# Antibody Fv variants against a Micromonospora DNA-binding protein

The target, a DNA-binding protein from Micromonospora (possibly one domain of it): MRLVALSDIADMLGGVSRTRATEITNRATFPAPIDTVASGKVRVWDRAAVEAWIREHRPHQAQAVNPDEC

The starting Fv: VH: QVQLQQWGAGLLKPSETLSLTCAVYGGSVGSYDWSWIRQPPGKGLEWIGEIFPSGTTIYNPSLKSRVTMSVDTSKNQFSLKVSSVTAADTAVYFCARILESDEAMDVWGKGTTVTVSS VL: QSVLTQPPSASGTPGQRVSISCSGSSSDFARRVVWWYQQLPGTAPKLLIFMNSLRPSGVPDRFSGSKSGTSASLAISGLRSEDEADYYCAALGGTGDTTVFGTGTKVTVL

This is the structural model for those sequences.
Amino acid sequence: MRLVALSDIADMLGGVSRTRATEITNRATFPAPIDTVASGKVRVWDRAAVEAWIREHRPHQAQAVNPDEC
Amino acid sequence: QVQLQQWGAGLLKPSETLSLTCAVYGGSVGSYDWSWIRQPPGKGLEWIGEIFPSGTTIYNPSLKSRVTMSVDTSKNQFSLKVSSVTAADTAVYFCARILESDEAMDVWGKGTTVTVSS
Amino acid sequence: QSVLTQPPSASGTPGQRVSISCSGSSSDFARRVVWWYQQLPGTAPKLLIFMNSLRPSGVPDRFSGSKSGTSASLAISGLRSEDEADYYCAALGGTGDTTVFGTGTKVTVL
Repeated sequence: MRLVALSDIADMLGGVSRTRATEITNRATFPAPIDTVASGKVRVWDRAAVEAWIREHRPHQAQAVNPDEC
Repeated sequence: QVQLQQWGAGLLKPSETLSLTCAVYGGSVGSYDWSWIRQPPGKGLEWIGEIFPSGTTIYNPSLKSRVTMSVDTSKNQFSLKVSSVTAADTAVYFCARILESDEAMDVWGKGTTVTVSS
Repeated sequence: QSVLTQPPSASGTPGQRVSISCSGSSSDFARRVVWWYQQLPGTAPKLLIFMNSLRPSGVPDRFSGSKSGTSASLAISGLRSEDEADYYCAALGGTGDTTVFGTGTKVTVL
């Protein structure tokens, strides 16, 4: 499955409430829905786009030290 | 790099309103979520609440009736008010930035000590 | 709202490995991600671990986090005197709205 709805996104964010998921998905930086099917009543997003956005908007990870350079 | 500077009245009498301000440097207050956290002397951390860029707030249920958070985009600041204070509200109060996709508090203010006299 | 329980203290000598547990009392905790914060004496907390096990830039790799079911753990390998601090886990509460901090663990380096 490559499509996600708001409840799926809430789970991807770590089990956040509907309030939090709504606030996050309405941000200007958040990916646009790929479709508003059923007469615009249900928003759906590409799962990979949402996963990429989550990765880009969290703390930067420490990089592993290269043992050959030490 | 985002930095937070916080201030407010440090000594209050019972029943007064605590008012704290946190200024944002190196970033926009409208770009992130913001939080207040407190720590009574010798005790652990207690989350007070969070404010979203939209102005939506979520508060700790134990404090919800007395807490108001707000954002001032013109001054690039956000603030906390706690009404009807008692000695139980004596603590160090911290402001913090929350990143958009993770509830991580990755930048913290240095803290403001608030004492409520008896 | 859920309680995140940590041991009140832990100790070790320089070079040892110290582990701190963080336990949630509700079944919802199994689904949560956990953050860890380090608070050096007299300072504000600092983000140490996010998303159970990931380290922010600038955090040494001797700090590691894990989570299994209803329990999370922070480990400090190669313990150093500068690691003497209070450590707090955090997670979202049962409804996913609120942040709950753990009870805190004071780490002492002997």

Numbering runs sequentially along each chain and follows no antibody scheme. At the start, the heavy chain meets target R20, E23 and R27, plus the stretch from W53 to P59. The light chain covers target D11, the G15–S17 loop, R20 and R58–A62. All structures and binding outcomes here are computed, not measured.

## Round 1: light-chain D97→W

Light-chain D97, in CDR-L3, hydrogen-bonds to target S17 and, through its backbone, to target R20. The predicted effect of D97→W on binding, judged against the starting design, is a reduction.

Tryptophan keeps the backbone bond but loses the one to S17. Its bulky ring may suit this polar spot poorly. The start remains the running best.

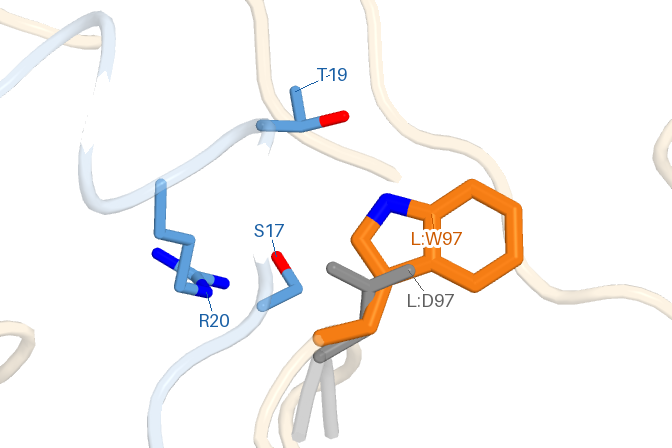
Light-chain D97→W, with the old side chain gray, the new one orange, and target S17, T19 and R20 blue. Dashes in these pictures mark polar contacts in a single prediction; the text follows the consensus of the predictions, so the two can differ.

## Round 2: light-chain P56→A and D97→S

Light-chain P56, in CDR-L2, only grazes target H60, Q61 and A62, while D97 bonds to target S17 and R20. In the model, the pair appears inconsequential for binding.

A56 stays marginal, and S97 keeps only the backbone bond to R20. Since the S17 bond can go without evident cost, tryptophan's problem is more likely its size. Neither substitution is kept.

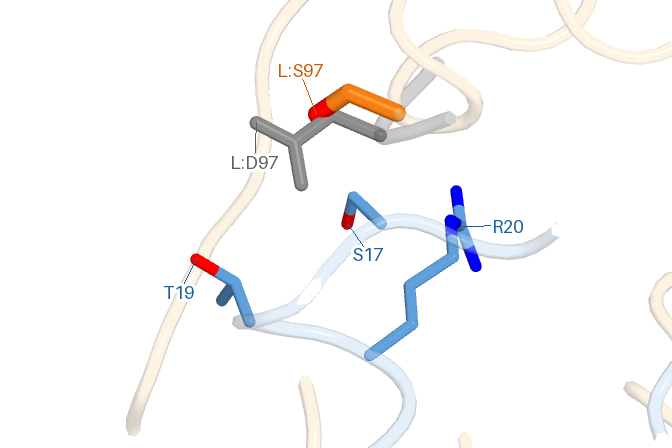
Light-chain D97→S beside target S17, T19 and R20.

## Round 3: light-chain T95→N and D97→E

Both positions lie in CDR-L3, where T95 brushes target S17 and D97 bonds to target S17 and R20. Versus the running best, this variant is predicted to be about as good a binder.

E97 preserves both bonds and also rests against S17, while N95 remains peripheral. Light-chain G96 loses its backbone bond to target R20, so small gains and losses may cancel. The running best is unchanged.

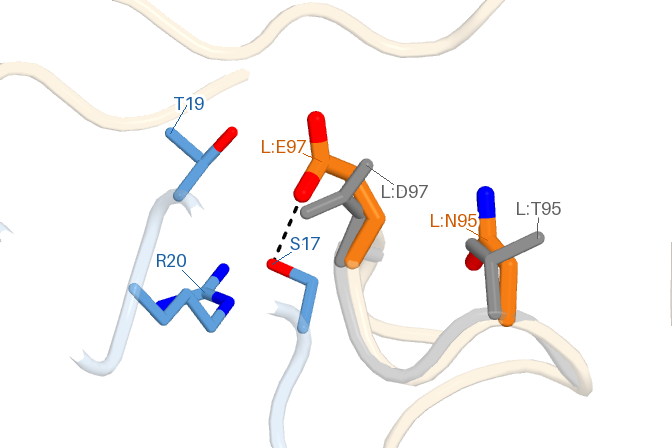
Light-chain D97→E and T95→N with target S17, T19 and R20.

## Round 4: heavy-chain S101→P

Heavy-chain S101, in CDR-H3, sits against target W53, I54 and H57 and hydrogen-bonds to the backbone of target I54, H57 and R58. According to the structural model, S101→P increases binding to the target.

Proline gives up those bonds but still contacts W53 and H57, and the pose shifts. Heavy-chain I58 gains contact with target T19, and light-chain R32 bonds to the backbone of target G14. Meanwhile, heavy-chain L99 leaves target R58 and P59, and heavy-chain E100 loses its backbone bond to target R27. The benefit may come from how the whole Fv settles. This variant becomes the running best.

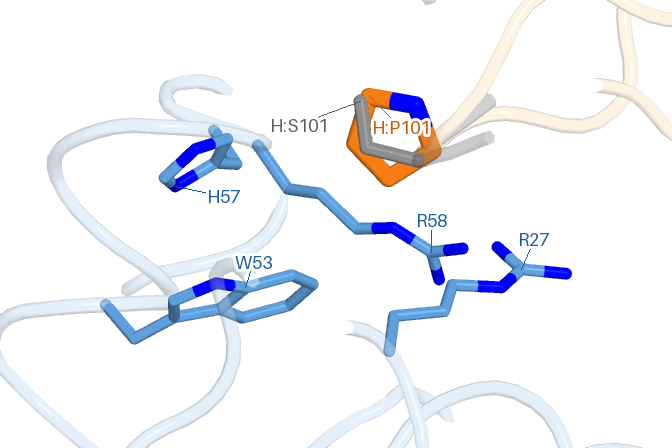
Heavy-chain S101→P near target R27, W53, H57 and R58, with the old binder overlaid on the new pose.

## Round 5: heavy-chain P53→R and light-chain M51→G

Heavy-chain P53, in CDR-H2, has no stable target contact. In the current pose, light-chain M51, in CDR-L2, lies against target R58 and P59. The binder with both substitutions is expected to bind more avidly than the running best.

The contacts do not explain this: R53 sits near target R27, a like charge, and G51 merely skims target H60. Removing the methionine may let the Fv settle differently, but neither substitution is tested alone. Both carry forward.

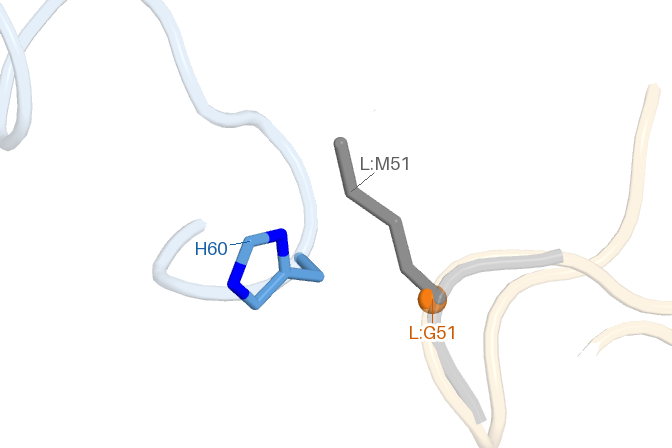
Light-chain M51→G near target H60, with the old binder overlaid on the new pose.

## Round 6: heavy-chain P101→G

In the new running best, heavy-chain P101 no longer touches the target consistently. The computed effect of P101→G on binding is neutral.

Glycine makes only glancing contact with target R27, H57 and R58, suggesting that the proline ring contributes little at this stage. P101 stays.

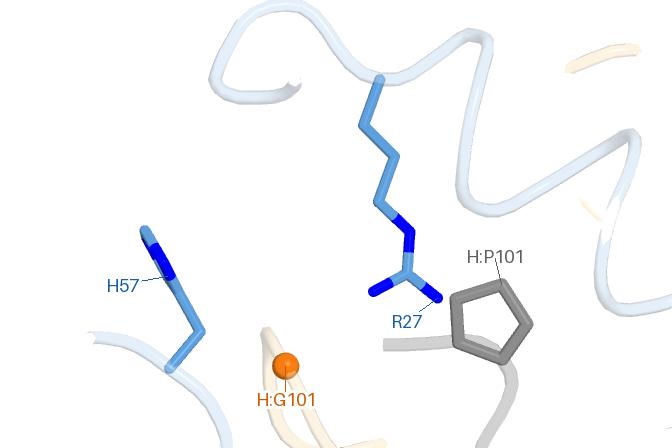
Heavy-chain P101→G near target R27 and H57, with the old binder overlaid on the new pose.

## Round 7: heavy-chain P101→S

This substitution returns heavy-chain P101, still without a stable contact, to the starting serine. P101→S appears beneficial to predicted binding.

Serine only brushes target H57 and R58, but nearby heavy-chain E103 gains packing against target R20, so the effect may work through loop shape. Taken with round 4, this suggests that the preferred residue depends on the surrounding sequence and pose. S101 joins the running best.

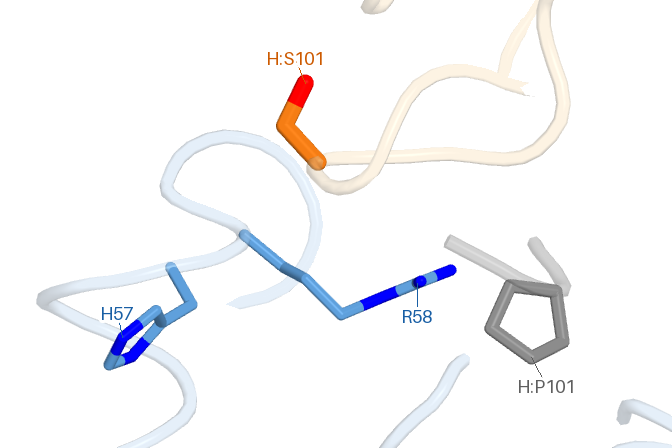
Heavy-chain P101→S near target H57 and R58, with the old binder overlaid on the new pose.

## Round 8: heavy-chain E103→W and light-chain R31→H

Heavy-chain E103, in CDR-H3, lies against target R20 and forms a salt bridge with target R58. Light-chain R31, in CDR-L1, pairs with target D11 and contacts target G14. Versus the running best, this variant is modelled as the weaker binder.

W103 contacts target V16, R20 and I24, while H31 hardly reaches G14. Both salt bridges go, as does the light-chain G96 backbone bond to R20. New packing of light-chain L54 against target P59 and H60 apparently cannot compensate. The pair is dropped.

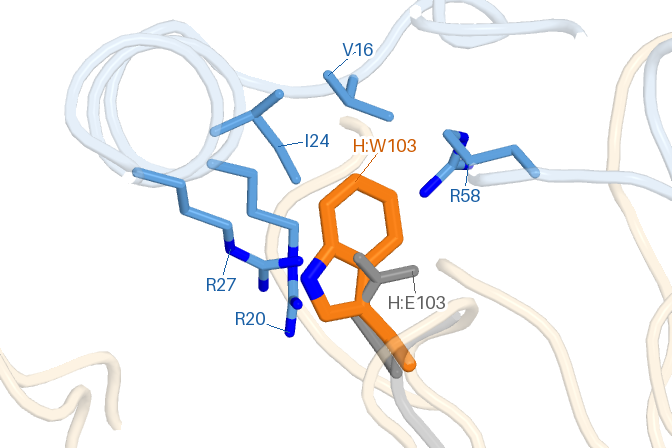
Heavy-chain E103→W among target V16, R20, I24, R27 and R58.

## Round 9: light-chain R31→S

Light-chain R31, with its bridge to target D11 and contact with target G14, now changes alone. According to the structural model, R31→S leaves binding essentially unaffected.

Serine loses the bridge and only grazes G14. That bridge therefore looks dispensable, which points to heavy-chain E103→W as the likelier cause in round 8, though histidine and serine need not behave alike. R31 stays.

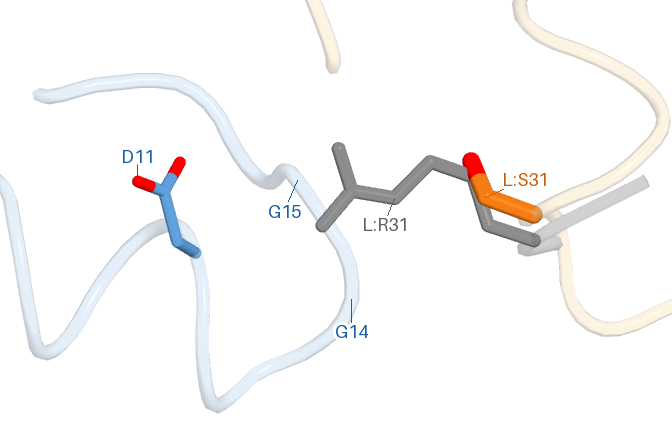
Light-chain R31→S beside target D11, G14 and G15.

## Round 10: heavy-chain F52→M

Heavy-chain F52, in CDR-H2, rests on the helical target residues R20 and E23. The binder with F52→M is expected to bind less avidly than the running best.

Methionine touches the same two residues, but heavy-chain E103 loses its packing against R20. A flat, rigid ring probably supports that arginine better than a flexible chain does. F52 is retained.

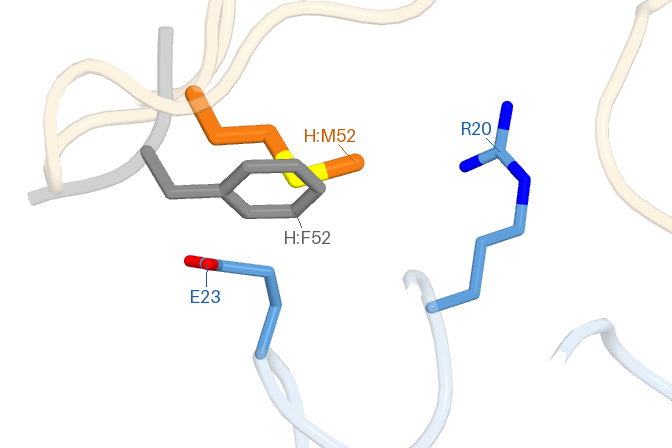
Heavy-chain F52→M against target R20 and E23.

## Round 11: light-chain D97→S

Light-chain D97 now both rests against and hydrogen-bonds to target S17, with its backbone still bonded to target R20. Judged against the running best, the predicted effect of D97→S alone is neutral.

Only the backbone bond survives, as in round 2, so the acidic side chain seems to add little. The substitution is not adopted.

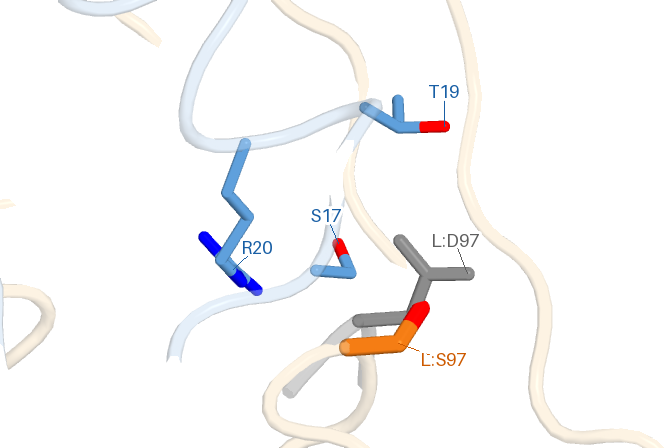
Light-chain D97→S with target S17, T19 and R20.

## Round 12: heavy-chain D33→E and light-chain L54→F

Heavy-chain D33, in CDR-H1, forms a salt bridge with target R27, and light-chain L54, in CDR-L2, skims target H60. Together the substitutions appear inconsequential for modelled binding.

The longer acid keeps the bridge, and phenylalanine remains at the fringe by H60. Similar contacts plausibly account for the similar result. Neither carries forward.

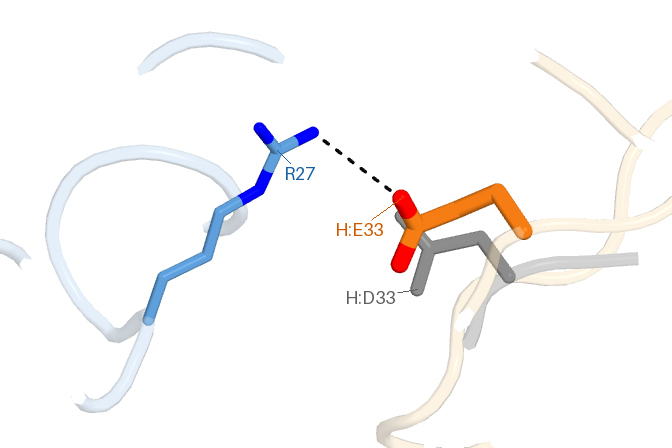
Heavy-chain D33→E facing target R27.

## Round 13: heavy-chain E103→F and light-chain T95→S

Heavy-chain E103 contacts target R20 and pairs with target R58, while light-chain T95 lightly touches target G15, V16 and S17. Versus the running best, this variant is predicted to be the weaker binder.

F103 lies against target R20 and I24 but cannot form a salt bridge, and S95 stays marginal. R20 also loses its packing with heavy-chain F52 and its bond to light-chain G96. As in round 8, replacing the acid with an aromatic ring is the likely problem, though neither round isolates it. Both substitutions are discarded.

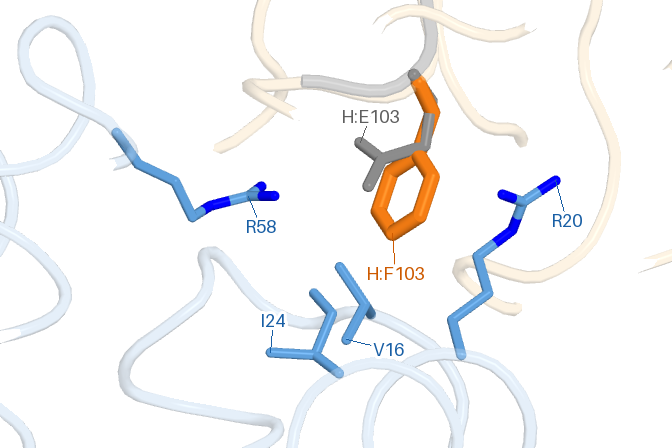
Heavy-chain E103→F among target V16, R20, I24 and R58.

## Round 14: light-chain G51→V

Light-chain G51 has only a faint contact with target H60. According to the structural model, G51→V decreases binding.

Valine makes no lasting contact, so the contacts say little about why. Glycine may allow a backbone shape or close approach that larger residues hinder, which would also fit round 5. G51 stays.

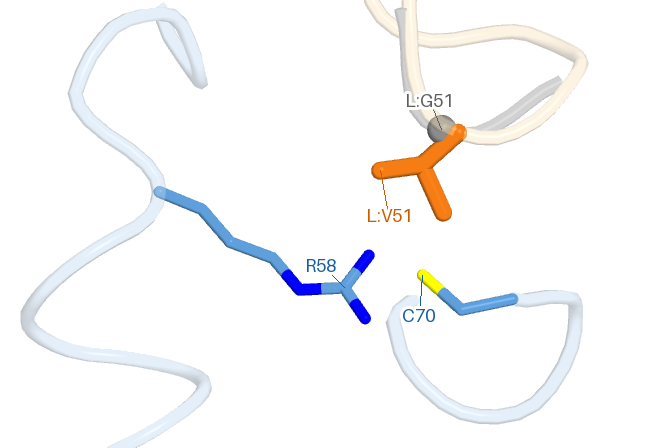
Light-chain G51→V with target R58 and C70, with the old binder overlaid on the new pose.

## Round 15: light-chain N52→T and L92→A

Light-chain N52, in CDR-L2, has no consistent target contact, whereas L92, in CDR-L3, presses against target R20. The binder with this pair is expected to bind less avidly than the running best.

Neither new residue holds a contact. Light-chain T95 gains a backbone bond to target S17, but light-chain G96 and D97 lose their bonds to R20 and S17, respectively. Trimming the leucine plausibly removes support around R20, although N52→T may contribute. The pair is set aside.

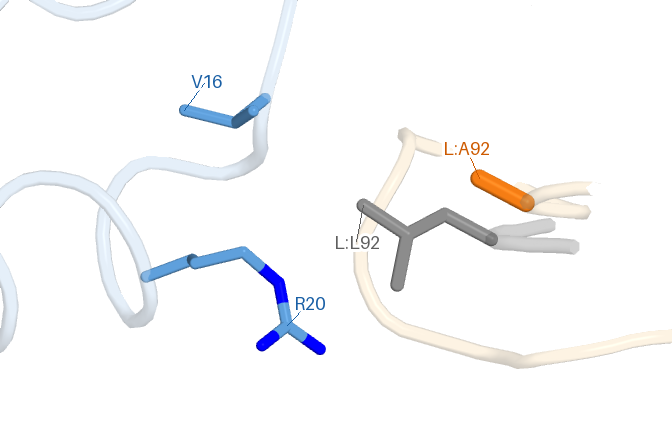
Light-chain L92→A beside target V16 and R20.

## Round 16: heavy-chain T56→Q and E100→D

Heavy-chain T56, in CDR-H2, touches and hydrogen-bonds to target E23. E100, in CDR-H3, holds target R27 through a salt bridge and a backbone bond. The pair's computed effect on binding, against the running best, is neutral.

Q56 loses the hydrogen bond but lies against target T19 and E23. D100 keeps both links to R27, packs against it and adds a backbone bond to target R58. These changes may offset each other, and the running best stands.

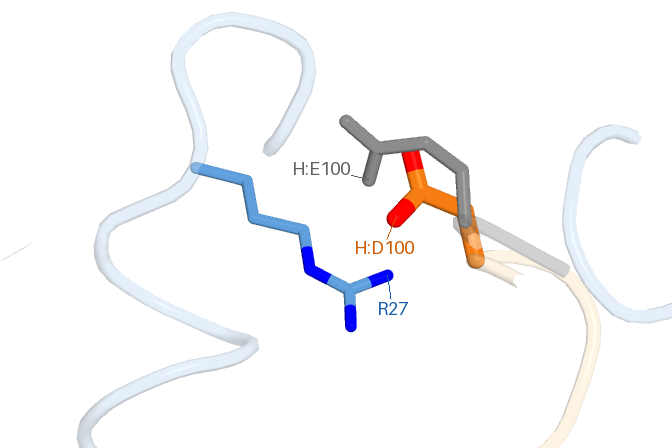
Heavy-chain E100→D next to target R27.

## The overall best and what this target wants

The overall best is the round 7 design: VH: QVQLQQWGAGLLKPSETLSLTCAVYGGSVGSYDWSWIRQPPGKGLEWIGEIFRSGTTIYNPSLKSRVTMSVDTSKNQFSLKVSSVTAADTAVYFCARILESDEAMDVWGKGTTVTVSS VL: QSVLTQPPSASGTPGQRVSISCSGSSSDFARRVVWWYQQLPGTAPKLLIFGNSLRPSGVPDRFSGSKSGTSASLAISGLRSEDEADYYCAALGGTGDTTVFGTGTKVTVL

It differs from the start by heavy-chain P53→R and light-chain M51→G. Its predicted binding is far better than the start's, with moderate confidence in the modelled interface.

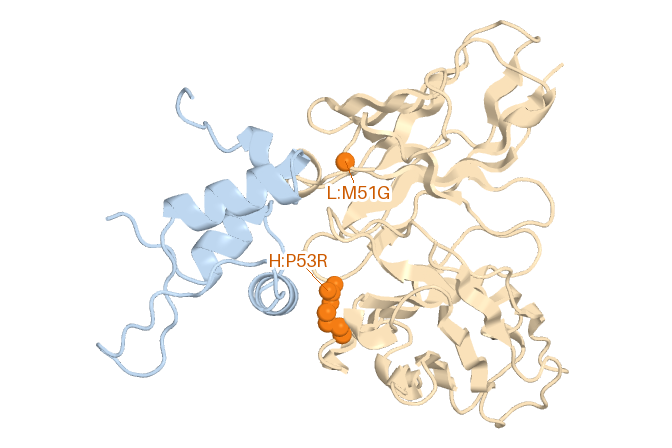
The final complex, with the target pale blue, the binder pale orange and side chains that differ from the start as orange spheres.

The predictions favor acids facing the target's arginines: heavy-chain D33 and E100 at R27, E50 at R20, and E103 at R58. Either acid seems acceptable at positions 33 and 100, while E50 is untested. Target R20 also appears to want packing from an aromatic ring at heavy-chain 52 and a sizeable hydrophobic residue at light-chain 92.

Around that core, the small hydroxyl residues heavy-chain S54 and T56 bond to target E23, while light-chain R32 and G96 hold the backbone of the target's G14–S17 loop. Light-chain 31 and 97 both tolerate serine despite losing polar contacts. The models favor glycine at light-chain 51 together with arginine at heavy-chain 53, whose own contribution is unknown, and in that setting serine at heavy-chain 101.

The predictions argue against tryptophan at light-chain 97, valine at light-chain 51 and methionine at heavy-chain 52. On the less direct evidence of paired substitutions, they also disfavor aromatics at heavy-chain 103 and alanine at light-chain 92.